Target: sulfur reduction protein DsrE, from Bacteria candidate phyla.

Target sequence: MLDRWIRQVGVALAVTALGTFAAAEASHLSDNPKKHKIVYQLNEAGIEKARFVLGNIQNHINGVGTQHIEAVELVVFGPALKVFVTKDMDSAVRQILERLQTQGLSFGACGNTMRNFNLTLDQLVEGAKPLPQGGVVRLMELQEQGYINIHP

Starting binder: SLREEAIEELRRIKAALEDEIAPLMDENDAIDESGDNSPRAFRRKKQIYRELDVLWDAFDAVRRAIRALQ

Predicted structure:
Amino acid sequence: MLDRWIRQVGVALAVTALGTFAAAEASHLSDNPKKHKIVYQLNEAGIEKARFVLGNIQNHINGVGTQHIEAVELVVFGPALKVFVTKDMDSAVRQILERLQTQGLSFGACGNTMRNFNLTLDQLVEGAKPLPQGGVVRLMELQEQGYINIHP
Amino acid sequence: SLREEAIEELRRIKAALEDEIAPLMDENDAIDESGDNSPRAFRRKKQIYRELDVLWDAFDAVRRAIRALQ
């Protein structure tokens, strides 16, 4: 009878220790603040793709918490950039982007794409920062700085 | 009104910022088109990027101020 109690206590302690160890490995769930750096890519045309990617960024911020995010940048290149020309911008996309920028999202517009489409900064949504090095060089630079790259 | 005068002055500042930004973008594009990948060319592009970063932040702040006064 005593040996069964010792084994039951030993199993319960082992399960608790394993659970604690696994929980400690999930960095975004720990009590120690970890500052994440994240870059999202958007290069496909269309309002629906833009809404999808912006929604993913919002879900990411909500799931991790702004206190654990050091930097989040959206890099836009190729046909996707036309979605963010202010004159023609979809109102829902504008509203989502503005909300994300209030939460600290940086918006990078590929300079090569801007030149190819003859777009000026004044034509692009507020908060857009041209990337003179281009979108793919920017993505490389950010990953070298420890950014996690996500291409939905 | 004072509000209208402020908006007009901000528009002049925005135009002045665009006049500073454009030649830096043109110089960067010209370096790329030339194919000059020398260390000197690389250093110049990095300097251009630093200057553009400041100017773009200022440009965007001016756009926001104009919108806030409208």

Every structure and outcome here is computed, and none is measured.

## Position 59

Q: What does Phe59Tyr, in the binder's second helix, do?

A: Computed binding is essentially unchanged, so the starting design remains the baseline. Phe59 rests against the target's Leu121 and Asp122 (all residues numbered above 70 are the target's). Tyrosine keeps the Leu121 contact and hydrogen-bonds to Asp122, a gain perhaps offset by the cost of taking its hydroxyl out of water.

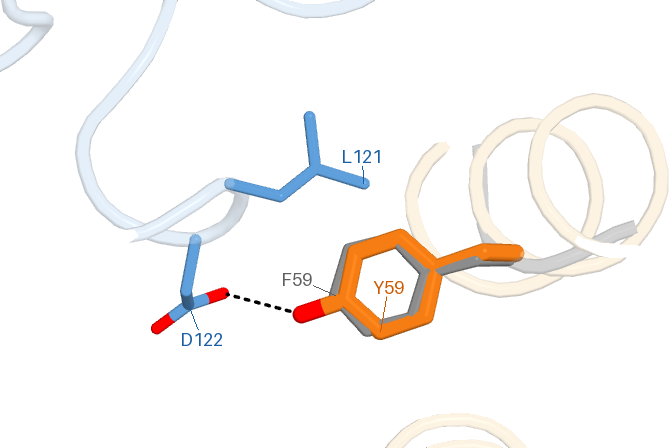
Phe59Tyr beside Leu121 and Asp122, with the old side chain gray, the new one orange and target residues blue. The close-ups each come from a single predicted structure, whose polar contacts are dashed; the text counts only contacts that most of the models share.

## Position 52

Q: How does Leu52Ile, in the same helix, fare?

A: It is predicted to bind far more tightly and becomes the baseline. Both isomers lie against Pro132, so that contact does not explain the gain. Isoleucine's different branching may reseat the binder: Glu18 now meets Thr120 and hydrogen-bonds to the Leu121 backbone, although Asp57 loses its salt bridge to Lys129.

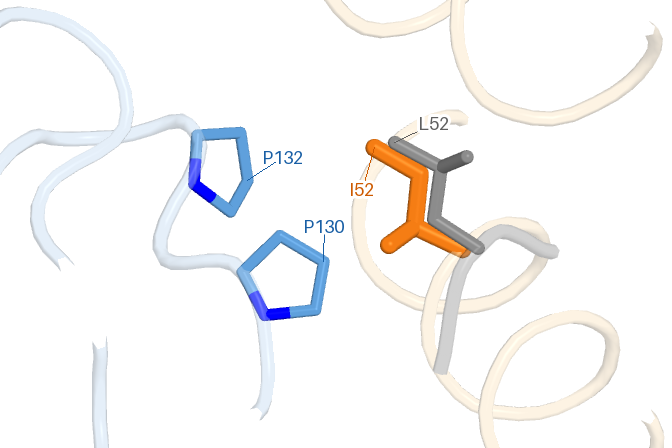
Leu52Ile near Pro130 and Pro132.

## Position 59 again

Q: What follows from Phe59Glu?

A: The variant ranks worse. Glutamate only grazes Leu121, the pose moves, and Lys14 switches its salt bridge from Asp122 to Glu126. An acid probably suits this hydrophobic spot beside Asp122 less well than either aromatic ring.

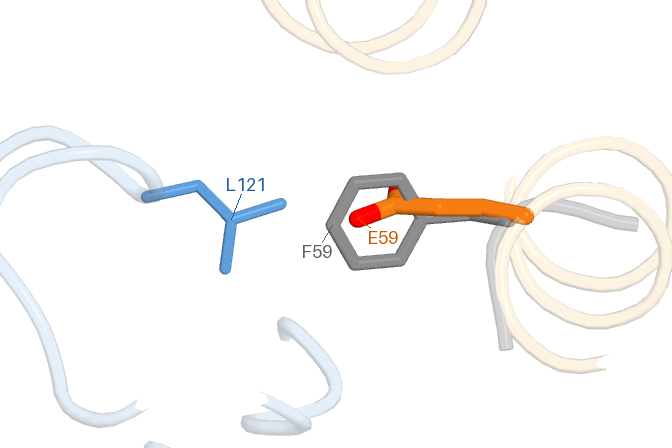
Phe59Glu near Leu121.

## Positions 18 and 52

Q: How do Glu18Met, in the first helix, and Ile52His perform together?

A: Computed binding goes down sharply. Methionine cannot make Glu18's hydrogen bonds to the backbone of Leu121 and Asp122. Histidine adds contacts with Lys129 and Pro130, including a backbone hydrogen bond, but the binder shifts. Either mutation could be responsible.

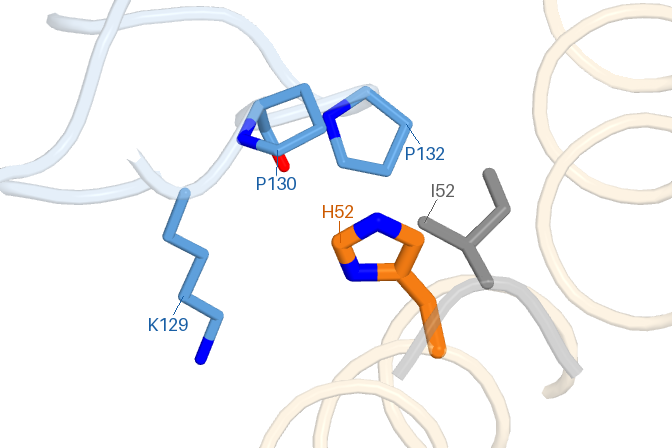
Ile52His with Lys129, Pro130 and Pro132.

## Position 18

Q: What about Glu18Asp alone?

A: This is expected to be a much weaker binder. Aspartate still touches Leu121, but loses Thr120 and the backbone hydrogen bonds, and its charge sits near Asp122. One carbon shorter, it apparently cannot reach glutamate's partners.

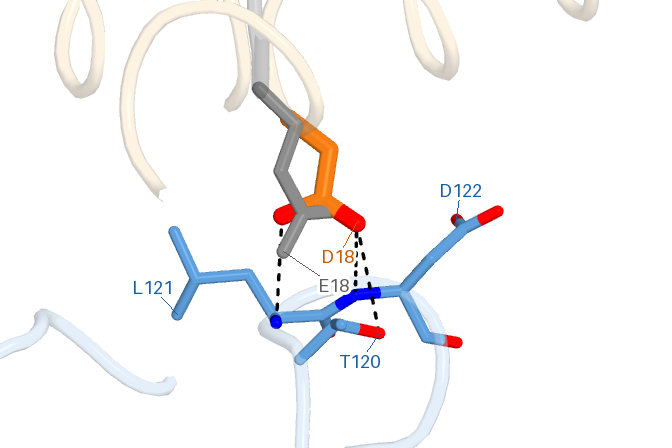
Glu18Asp with Thr120, Leu121 and Asp122.

## Positions 29 and 63

Q: What happens with Asp29Asn and Arg63Glu?

A: The pair underperforms in silico. Position 29 trades a salt bridge with Arg115 for a hydrogen bond. Position 63 gives up hydrogen bonds to the backbone of Leu121 and Leu124 and brings negative charge next to Glu126. Repulsion is a plausible cause, though the two mutations are not separated.

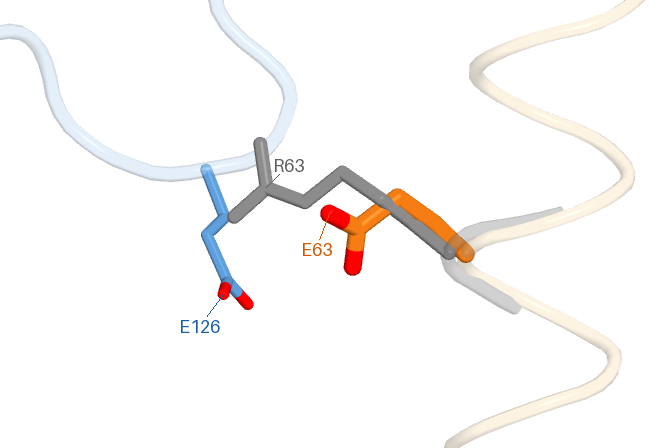
Arg63Glu beside Glu126.

## Position 28

Q: How does Asn28Tyr, in the first helix, compare?

A: Computed binding goes up, making this the baseline. Asparagine hydrogen-bonds to the Pro132 backbone, whereas tyrosine lies against both Pro132 and Gln133. Aromatic rings pair well with proline, and the broader contact seems to outweigh the lost bond.

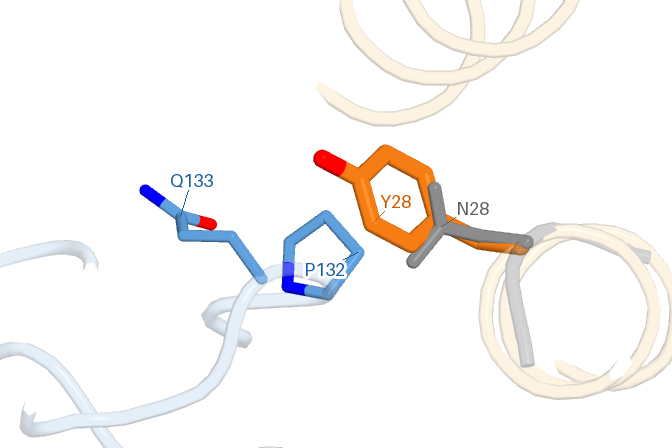
Asn28Tyr with Pro132 and Gln133.

## Positions 56 and 67

Q: What do Trp56Glu and Arg67Asn do in the second helix?

A: The variant ranks far worse. Trp56 spans Gly127 through Pro130 and hydrogen-bonds to the Ala128 backbone. Glutamate gains a salt bridge with Lys129 but loses that hydrogen bond and the Gly127 contact, while Asn67 abandons the salt bridge to Glu126. Both losses may contribute.

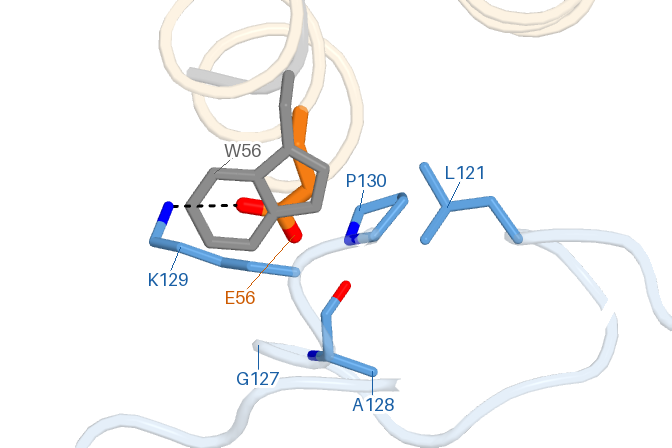
Trp56Glu with Leu121 and Gly127 through Pro130.

## Position 28 again

Q: How does Tyr28Leu fare?

A: It is predicted to bind much more weakly. Leucine keeps Pro132 but misses Gln133, and Met25 loses touch with Pro130. Hydrophobicity alone seems insufficient, and the ring's reach and flat face probably matter.

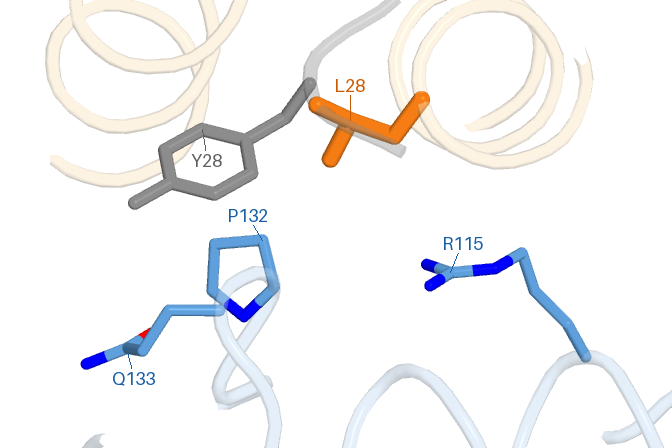
Tyr28Leu near Arg115, Pro132 and Gln133.

## Position 18 again

Q: What is the effect of Glu18Arg?

A: Computed binding falls steeply. Arginine touches Leu121 and Asp122 without forming a salt bridge, the backbone hydrogen bonds vanish, and Lys14 leaves Asp122. The site likely needs an acceptor for backbone NH groups, a role arginine cannot fill.

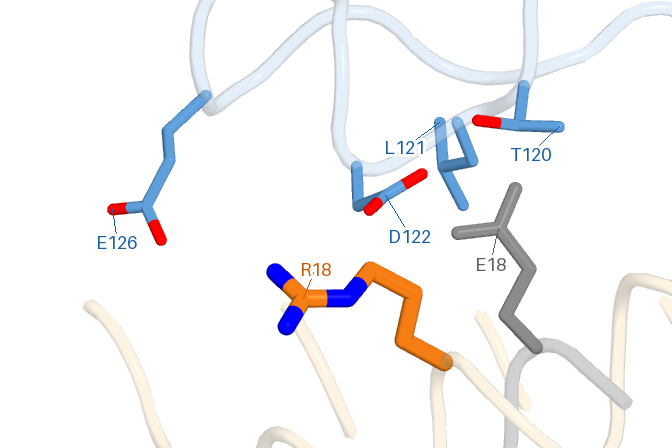
Glu18Arg near Thr120, Leu121, Asp122 and Glu126.

## Positions 25 and 67

Q: What comes of combining Met25Asp and Arg67Glu?

A: The pair ranks far worse, and no reliable pose emerges, so its contacts are unknown. In the baseline, Met25 covers Pro130 and Pro132, and Arg67 pairs with Glu126. An acid could plausibly be unwelcome at either place.

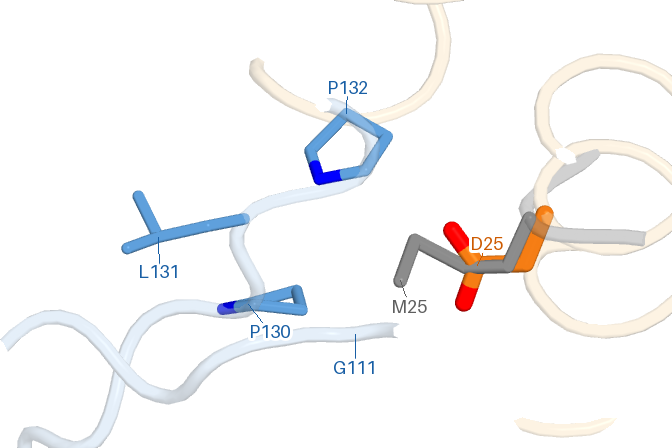
Met25Asp laid onto the baseline's pose, near Gly111, Pro130, Leu131 and Pro132.

## Positions 29 and 49

Q: How do Asp29Ala and Tyr49Ile perform?

A: Together they outperform in silico and are carried forward. Alanine gives up the salt bridge to Arg115, and isoleucine only brushes Pro132 and Gln133, where tyrosine sat against Pro132. These sparser contacts do not explain the gain, and neither mutation can be credited alone.

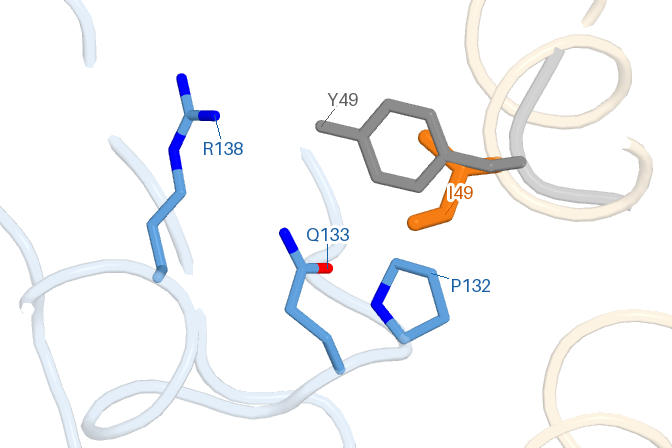
Tyr49Ile near Pro132, Gln133 and Arg138.

## Position 21

Q: What does Ile21Met do in the first helix?

A: The variant is expected to be a weaker binder. Both side chains contact Leu121, but Glu18 loses Thr120 and Asp60 comes close to the like-charged Glu126. Flexible methionine may hold this region less firmly than branched isoleucine.

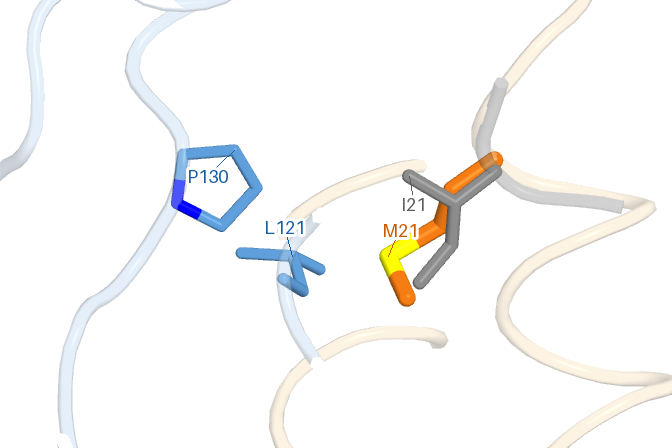
Ile21Met near Leu121 and Pro130.

## Positions 25 and 56

Q: What happens with Met25Gln and Trp56His?

A: Computed binding goes down. Glutamine skims several residues without methionine's close fit on Pro130 and Pro132. Histidine keeps the Ala128 hydrogen bond but no longer covers Gly127. Reduced hydrophobic contact at either position may be the cause.

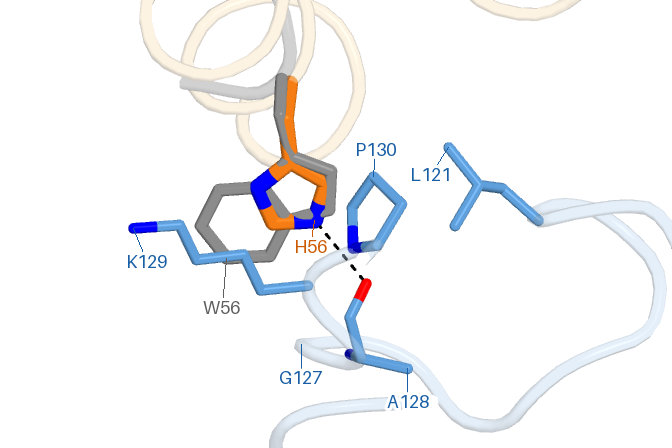
Trp56His with Leu121 and Gly127 through Pro130.

## Position 63

Q: How does Arg63Ile compare?

A: It underperforms in silico by a wide margin. Isoleucine still touches Glu126 but cannot hydrogen-bond to the backbone of Leu121 and Leu124. With only one mutation present, this suggests that arginine's long reach and donor groups matter.

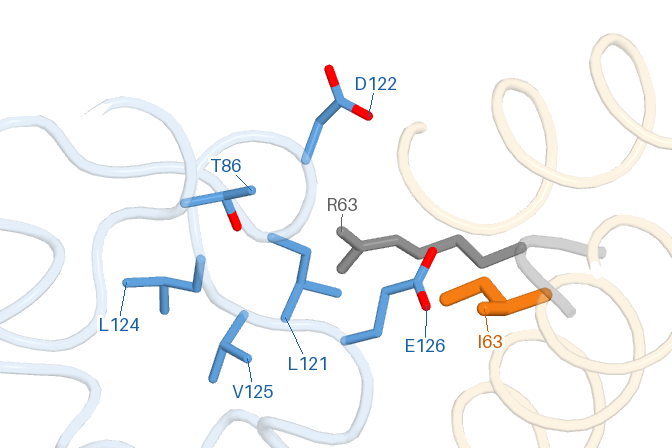
Arg63Ile near Thr86, Leu121, Asp122 and Leu124 through Glu126.

## Position 14

Q: What follows from Lys14Tyr, in the first helix?

A: Much weaker binding is predicted. The salt bridge to Asp122 disappears, and tyrosine merely grazes Glu126. Glu18 and Arg63 also lose their hydrogen bonds to Leu121, so lysine may help position its neighbors.

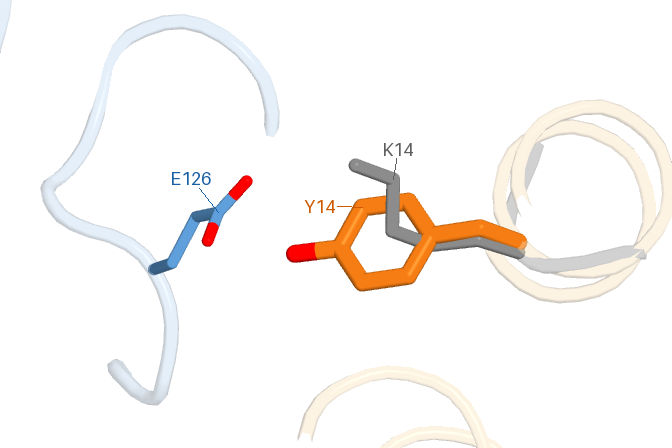
Lys14Tyr near Glu126.

## Positions 63 and 67

Q: What do Arg63His and Arg67Tyr do together?

A: The variant ranks far worse. His63 hydrogen-bonds to Glu126 in place of the target's backbone, Tyr67 finds no lasting partner, and the pose moves. Removing two positive charges beside an acidic patch probably hurts, though each mutation's share is unknown.

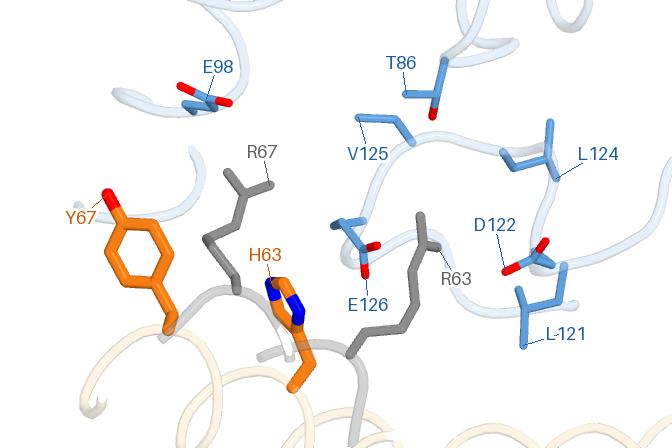
Arg63His and Arg67Tyr near Thr86, Glu98, Leu121, Asp122 and Leu124 through Glu126.

## What the predictions favor

The best design carries Asn28Tyr, Asp29Ala, Tyr49Ile and Leu52Ile. It ranks far better than the start, with a confidently modelled interface.

Final binder: SLREEAIEELRRIKAALEDEIAPLMDEYAAIDESGDNSPRAFRRKKQIIREIDVLWDAFDAVRRAIRALQ

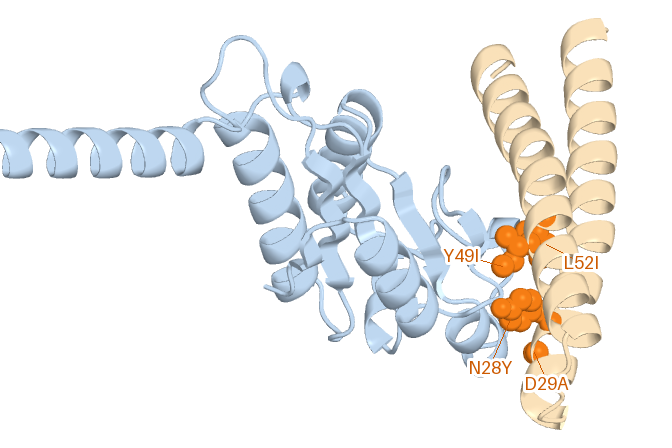
The final complex, with the target pale blue, the binder pale orange and side chains that differ from the start as orange spheres.

Around the target's Pro130, Pro132 and Gln133, the predictions favor shaped, largely nonpolar side chains: isoleucine at binder position 52 and tyrosine at 28. Met25 and Trp56 also look worth keeping, though they are changed only in paired mutations. The target's Leu121 is best met by isoleucine at 21 and an aromatic ring at 59.

From Thr120 to Glu126, the predictions favor specific polar partners: lysine at 14 for Asp122, and glutamate at 18 and arginine at 63 for the exposed backbone. Arg67 pairs with Glu126, though its contribution is never isolated. The salt bridge to Arg115 appears dispensable, at least alongside Ile49.

The changes to avoid are shortening or reversing the charge of Glu18, removing the positive side chains at 14 and 63, replacing the ring at 28 with leucine, and placing acids against the hydrophobic patches.